The target was regulatory protein RecX from Acidihalobacter, or possibly one domain of it. RecX proteins are known as regulators of the bacterial recombinase RecA. The site was mostly helical, with a nonpolar patch of leucine and alanine side chains, a neighbouring surface of tyrosine and valine, and many arginines around them.

Target sequence: MGSDSSPRDVALRLLAQREHSFAELRVKLAGRGFSETETMATLAALADAGLQSDARYAEVYVRSRAGRSYGPLRIRAELRQRGVDAQCIDTALADHDEDWDAIARAHYRRHFGGRPPRDYTERAKRLRHMQQRGFDMQTLRTLTDIGDAAEDD

Starting design, a 66-residue minibinder: SENARILAILESSLTAGGEVPEDVKEDEDDEIFAPSLGLPPGSTFQQSRKARLKQLIERYLRHQQQ

A model of the two together, with the target as the first chain:
């Protein structure tokens, strides 16, 4: 029964905790019983004031996930699921200051111990692992440090 | 007065003693977003929360000066 019954007050306390996407706040305010019209007007005003920003949300999200060695395809899918639009996602992924190929290579060496795969089955499992983490085929081709002397020919 | 009310809500969050208000529940995303403040190693949760709130207040006040 507090003084915090307005959607703005609730949204401000949520934003004081961490960044939120516009879509996330919309869902949380709807879950508190606020009308759609009031919720949308509130969130538009907070975004105009710079208190809510999908761009900033995406930037922080990318940095956190890249630090855990996830690749851009997976991060894009996760941000899309969180309601961030494609242009905002593209910008956040492009502006990330660490090279995505370097992230993939570091994770590959750490996870597989630097040893070449013993056979095609192991190689395929390793590539599937890297794809599941969200690295694309162009990045996978840059894993030249694995030693391709055991490849074909 | 809208400005004063917004600032009061944000500033009252600074006096919460480092705990998240009960009506704002934690989720896994708090871990994703918590470390982005550039604070020194060993910073406490309370220091991180203060840094976040100061950042948010600064953004709001800057916007109001346009």
């Amino acid at each position: 029964m507090g003084s915090d019954s307005s959607p703005r007050d609730v949204a401000l306390r949520l934003l004081a905790q961490r960044e939120h996407s516009f879509a996330e706040l919309r869902v949380k305010l709807a879950g508190r019983g606020f009308s759609e019209t009031e919720t949308m007007a509130t969130l538009a005003a907070l975004a105009d004031a710079g208190l809510q920003s999908d761009a900033r949300y995406a930037e922080v999200y990318v940095r956190s996930r890249a630090g855990r060695s996830y690749g851009p395809l997976r991060i894009r899918a996760e941000l899309r699921q969180r309601g961030v639009d494609a242009q905002c996602i593209d910008t956040a992924l492009a502006d990330h200051d660490e090279d995505w190929d370097a992230i993939a290579r570091a994770h590959y060496r750490r996870h597989f111990g630097g040893r070449p795969p013993r056979d095609y089955t192991e190689r395929a499992k390793r590539l599937r692992h890297m794809q599941q983490r969200g690295f694309d085929m162009q990045t996978l081709r840059t894993l030249t440090d694995i030693g391709d002397a055991a490849e074909d020919d | 007065s809208e400005n004063a009310r917004i600032l009061a809500i944000l500033e009252s969050s600074l006096t919460a003693g480092g705990e998240v208000p009960e009506d704002v529940k934690e989720d896994e995303d708090d871990e994703i977003f918590a470390p982005s403040l550039g604070l020194p190693p060993g910073s406490t949760f309370q220091q991180s929360r203060k840094a976040r709130l100061k950042q948010l207040i600064e953004r709001y006040l800057r916007h109001q000066q346009q």

All structures and outcomes here were computed, with a model scoring each interface, and none was measured. Each variant made one edit to the running best, which at first was the starting design.

The edit E2Q left computed binding about the same. Glu2, in the binder's first helix, had only grazed target Arg8, and the glutamine made no lasting contact with the target. There was apparently little to lose by removing the charge.

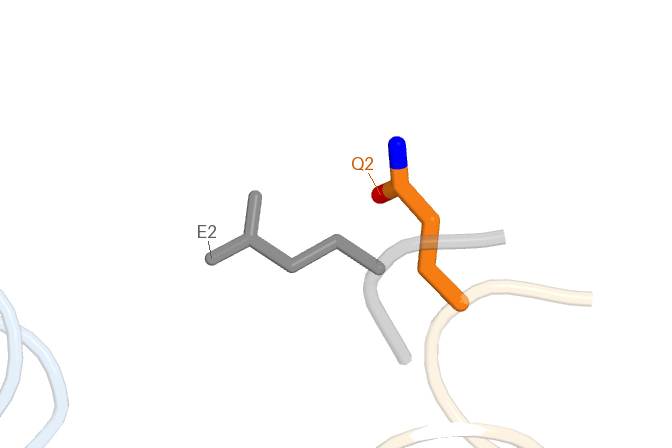
E2Q with the old binder laid onto the new pose, the old side chain gray and the new one orange; target residues, blue in close-ups, are too distant to be drawn here. These views use one predicted model apiece and draw its polar contacts as dashes; some don't hold up in repeat predictions, and the text doesn't count them.

V24Y came out level with the running best in the prediction. In the loop after the binder's first helix, Val24 had rested against target Arg13, Leu14 and Gln17. The larger tyrosine kept only Gln17, and binder Asp23 lost its salt bridge to target Arg13 and its backbone hydrogen bond to Arg32. The contacts did not explain why these losses were tolerated.

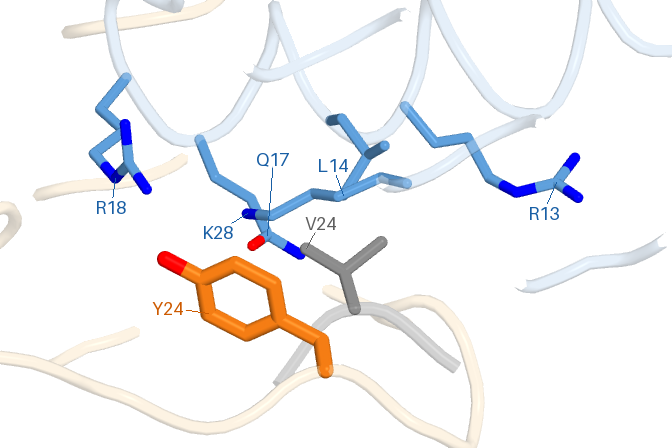
V24Y beside target Arg13, Leu14, Gln17, Arg18 and Lys28.

With R5Q, expected affinity was essentially unchanged. Arg5 in the binder's first helix had held a positive charge near target Arg8, whereas the neutral glutamine formed a hydrogen bond to it. The exchange looked favorable, but water may already have screened much of the repulsion.

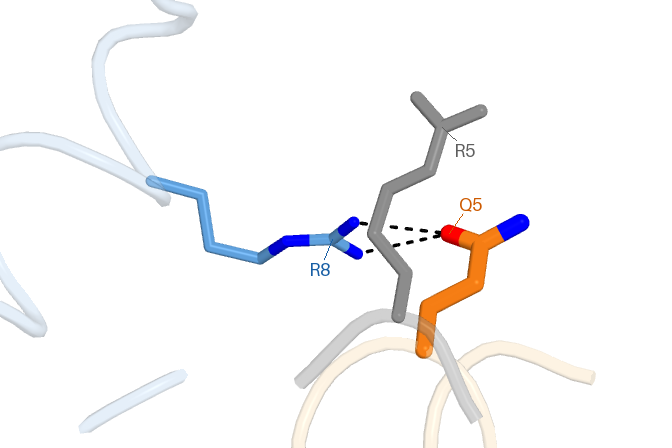
R5Q beside target Arg8.

The charge reversal D27K was neither superior nor inferior by the score. Asp27 in the binder's loop had formed salt bridges with target Arg18 and Lys28 while lying near the like-charged Glu24. Lysine found no steady partner, binder Asp23 lost its links to target Arg13 and Arg32, and binder Val24 left Arg13. However, binder Glu26 took over both of Asp27's salt bridges, which probably cushioned the change.

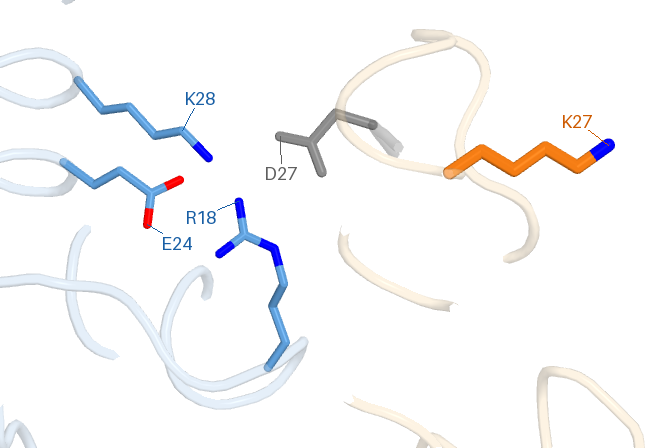
D27K with target Arg18, Glu24 and Lys28.

I9F came out far ahead in the prediction. Ile9 in the binder's first helix had lain against target Asp9 and Leu12, and phenylalanine kept both while also reaching Arg13. In the binder's third helix, Phe45 now met target Gln17, and Arg49 formed a hydrogen bond to the backbone of target Arg13. A flat ring can cover both a leucine and the hydrocarbon stem of an arginine, so wider burial was a likely source of the gain. This variant became the running best.

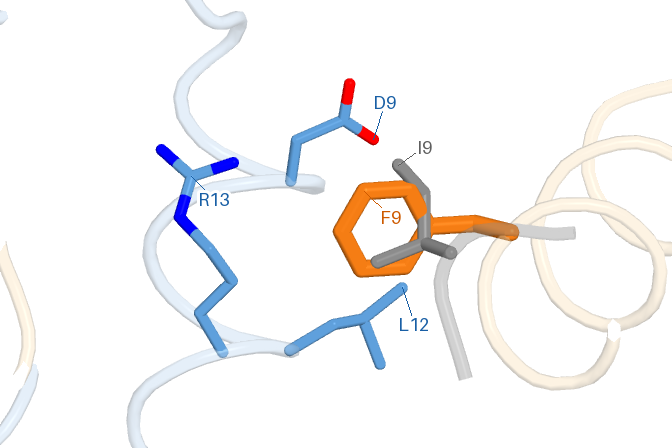
I9F with target Asp9, Leu12 and Arg13.

On that background, F45N made no appreciable difference to computed binding. The asparagine gave up the contact that Phe45 had made from the binder's third helix to target Gln17, while binder Val24 picked up target Leu14. The Phe45 contact therefore seemed dispensable, and was unlikely to be the main reason for the effect of I9F.

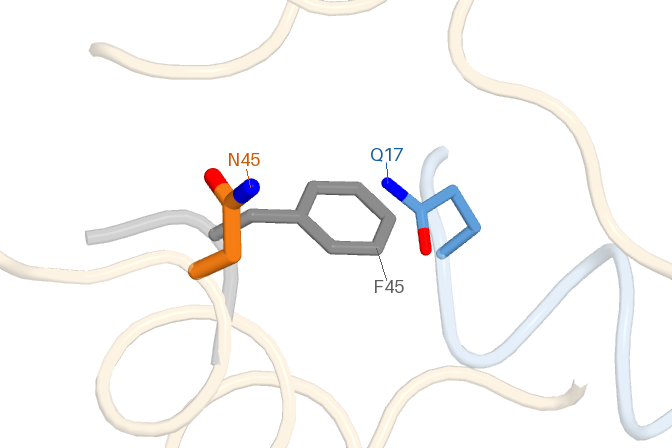
F45N beside target Gln17.

F33Y was predicted to destabilize the complex severely. Phe33, in the binder's second helix, had nestled among target Arg18, Glu19, Tyr57 and Val60. Tyrosine kept those neighbours and added a hydrogen bond to the backbone of Tyr57. A hydroxyl entering an enclosed space must shed water and find room, and those costs may have outweighed the new bond.

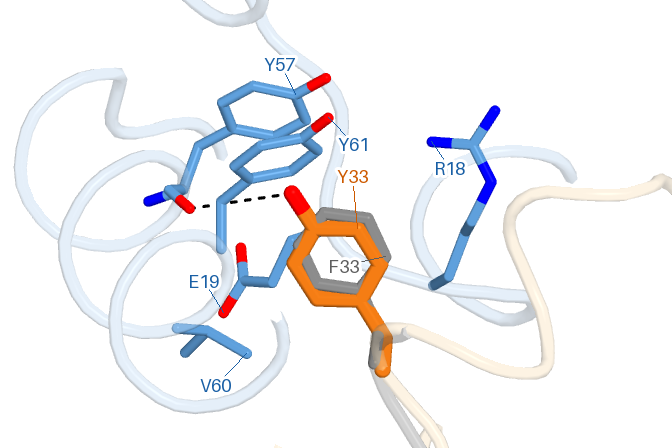
F33Y among target Arg18, Glu19, Tyr57, Val60 and Tyr61.

Computed binding went down sharply with L56F. From the binder's third helix, Leu56 had fitted against target Leu15, Ala16 and Leu51, and phenylalanine reached Leu12 as well. Binder Arg52 gained a hydrogen bond to the backbone of target Gln17, but binder Lys25 lost its backbone bond to that residue, and binder Arg5 and Ile6 drew away from target Arg8. These shifts suggested that the ring was too bulky and disturbed the surrounding fit.

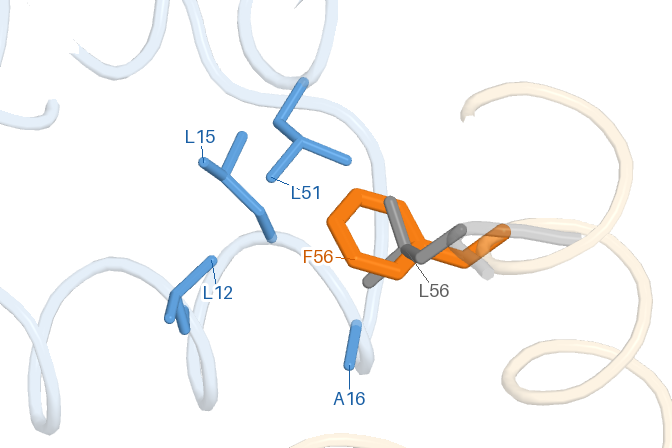
L56F with target Leu12, Leu15, Ala16 and Leu51.

The E2I variant roughly tied with the running best by the score. In the Phe9 background, binder Glu2 had formed a salt bridge with target Arg8. Isoleucine only brushed that arginine, and binder Ile6 lost contact with it too. A charge pair so near the end of the helix seemed to contribute little.

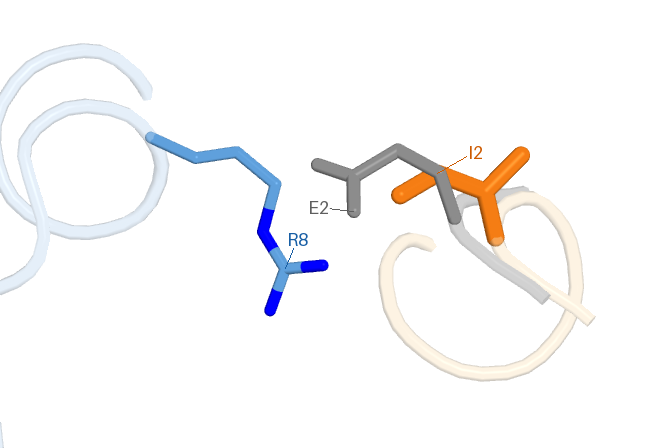
E2I beside target Arg8.

R5E was expected to leave affinity much as it was. Binder Arg5 had leaned on target Arg8 despite their shared charge, and glutamate replaced that arrangement with a salt bridge. Positive, neutral and negative side chains had now all been tolerated at binder position 5, as might be expected at a solvent-exposed rim.

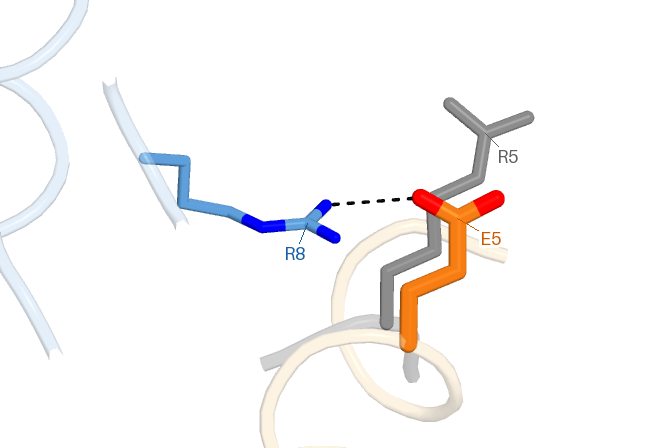
R5E beside target Arg8.

F9S came out behind in the prediction. The small, polar serine made a hydrogen bond to target Asp9 but gave up the ring's packing across Asp9, Leu12 and Arg13. A new contact between binder Asp23 and target Arg32 did not make up the difference. Together with I9F, this suggested that binder position 9 was valuable for the surface it covered.

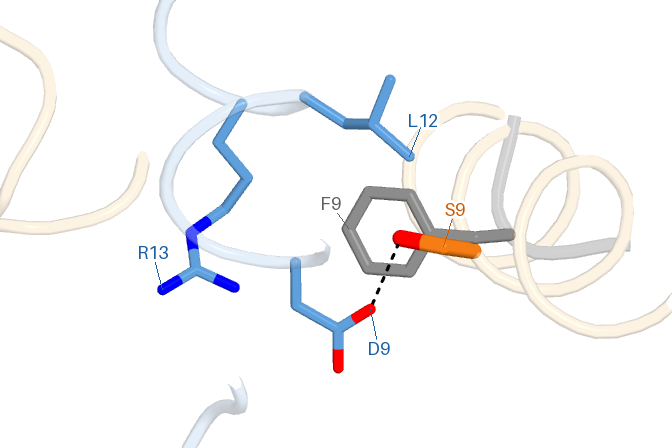
F9S with target Asp9, Leu12 and Arg13.

By the score, F33N was far inferior to the running best. Asparagine still touched target Arg18 and Tyr57 but no longer reached Glu19 or Val60. Binder Asp29 also lost its packing and salt bridge with target Arg18, and binder Lys25 its backbone hydrogen bond to target Gln17. Since both replacements of Phe33 added polarity, one with more bulk and one with less, the pocket appeared to prefer a plain nonpolar ring.

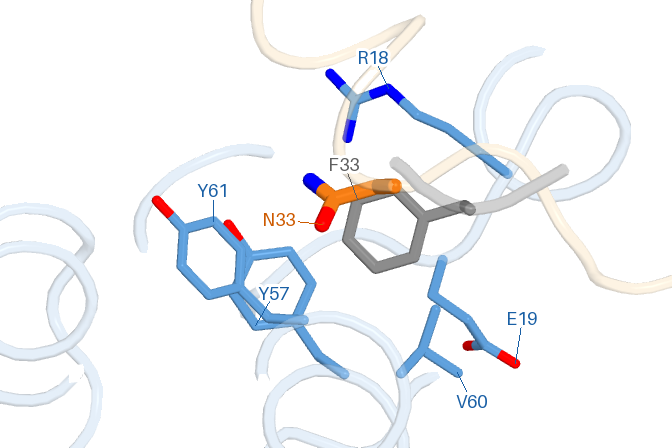
F33N among target Arg18, Glu19, Tyr57, Val60 and Tyr61.

The edit S36V was expected to reduce affinity. Ser36 in the binder's second helix had sat against target Val60, yet the more hydrophobic valine held no steady contact there. Binder Arg49 also lost its hydrogen bond to the backbone of target Arg13. Valine branches close to the main chain, and that shape may have fitted poorly where a serine had room.

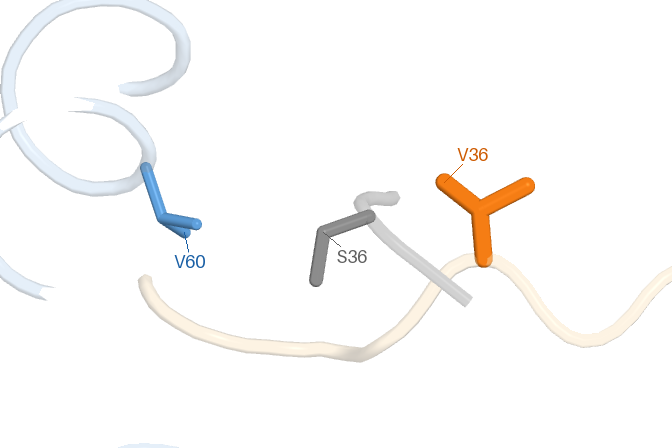
S36V beside target Val60.

With R49Y, computed binding went up. Arg49 in the binder's third helix had donated a hydrogen bond to the backbone of target Arg13, and tyrosine preserved it while laying its ring against Ala16 and Gln17. Combining that bond with packing probably helped, as may the removal of a positive charge near an arginine-rich surface. Elsewhere, binder Arg52 traded its hydrogen bond to the backbone of target Leu15 and its packing on Glu19 for similar contacts with Gln17. Binder Ile6 reached target Leu51, while binder Ser36 left target Val60. The running best now carried I9F and R49Y.

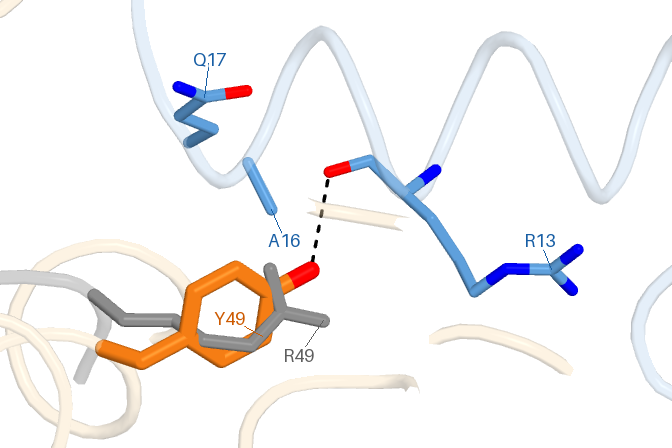
R49Y with target Arg13, Ala16 and Gln17.

L53F fell far behind this new running best in the prediction. Leu53 in the binder's third helix had made only glancing contact with target Ala16. Phenylalanine pressed more fully against it, but binder Ile6 lost its hold on target Leu12 and Leu51. The extra bulk may have wedged the binder's first helix away from the nonpolar patch.

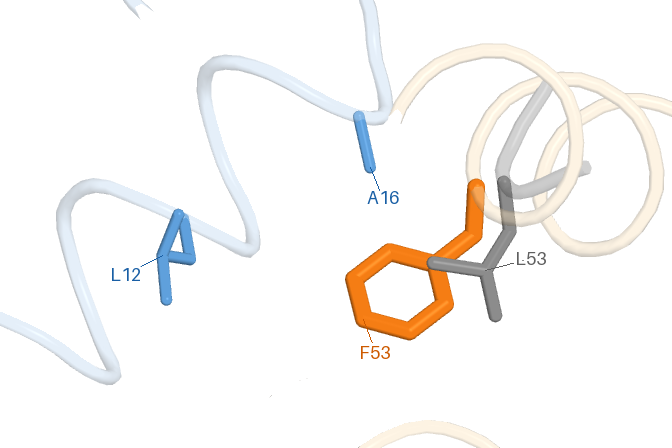
L53F with target Leu12 and Ala16.

Predicted stability of the complex held steady with H63L. Near the end of the binder's third helix, His63 had formed a hydrogen bond to the backbone of target Asp48 and touched Ala49 and Gly50. Leucine retained only Gly50, and binder Tyr60 lost contact with target Ala49. This edge of the site seemed to matter little, and the histidine stayed.

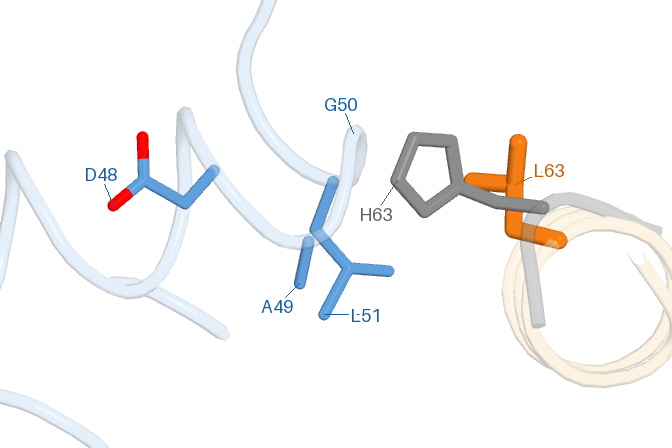
H63L with target Asp48, Ala49, Gly50 and Leu51.

Y60L was predicted to stabilize the complex. Tyr60 in the binder's third helix had covered target Ala49 and Leu51, whereas leucine touched Leu51 alone. Binder Ser36 regained target Val60, and binder His63 shifted its packing from target Gly50 to Asp48. Binder Ile6 and Arg52 stopped packing against target Leu51 and Gln17, respectively. The contacts gave no clear explanation, although a compact, helix-favoring leucine may have seated the helix more comfortably. The edit joined the running best.

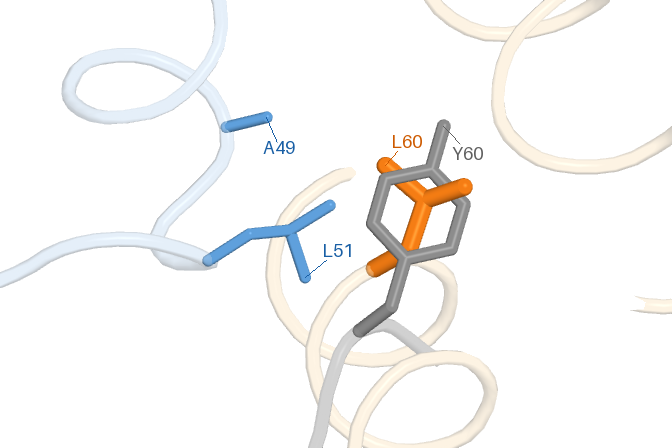
Y60L with target Ala49 and Leu51.

Y49N was expected to reduce affinity greatly. Asparagine formed a hydrogen bond to the backbone of target Ala16, but lost the tyrosine's bond to the Arg13 backbone and its packing on Ala16 and Gln17. Comparing arginine, tyrosine and asparagine suggested that binder position 49 benefited from both the length to reach target Arg13 and a broad face to lay against the helix.

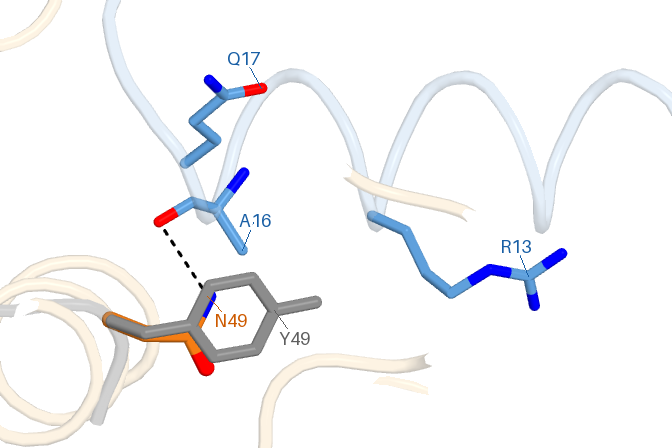
Y49N with target Arg13, Ala16 and Gln17.

The best design overall carried I9F, R49Y and Y60L. It came out far ahead of the starting design in the prediction, and its interface was modelled with confidence.

Final sequence: SENARILAFLESSLTAGGEVPEDVKEDEDDEIFAPSLGLPPGSTFQQSYKARLKQLIERLLRHQQQ

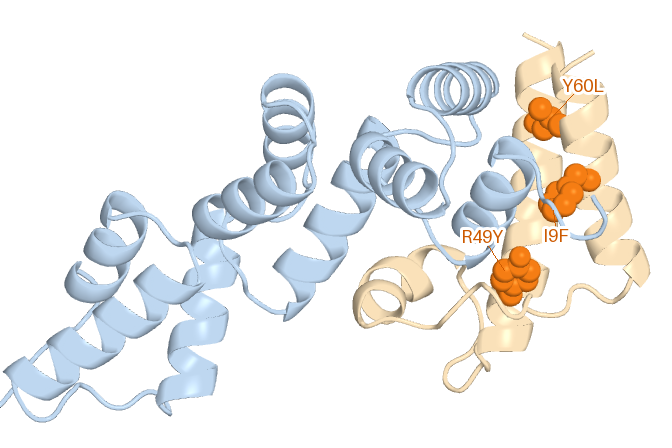
The whole final complex, with the target pale blue, the binder pale orange and the side chains changed by I9F, R49Y and Y60L shown as orange spheres.

Against this target, the predictions favored closely fitted packing around target Leu12, Arg13, Ala16 and Gln17, and in the pocket beside Tyr57 and Val60. On the binder, that meant phenylalanine at position 9 for broad coverage, phenylalanine at 33 for a ring without a polar group, and tyrosine at 49 for packing combined with a hydrogen bond to the target backbone. Leucine was preferred to the aromatic alternatives tried at binder positions 53, 56 and 60, and serine to valine at 36.

Around this core, binder Asp23, Asp27, Asp29 and Glu31 paired with target arginines, and binder Arg52 and Arg59 with target Glu19, although most of these pairs were never tested by an edit. Binder positions 2, 5, 24, 27, 45 and 63 tolerated the replacements tried without benefiting from them. The predictions argued against small polar residues at binder positions 9, 33 and 49, an added hydroxyl at 33, and extra bulk at 36, 53 and 56, even where the edit offered a new hydrogen bond or contact.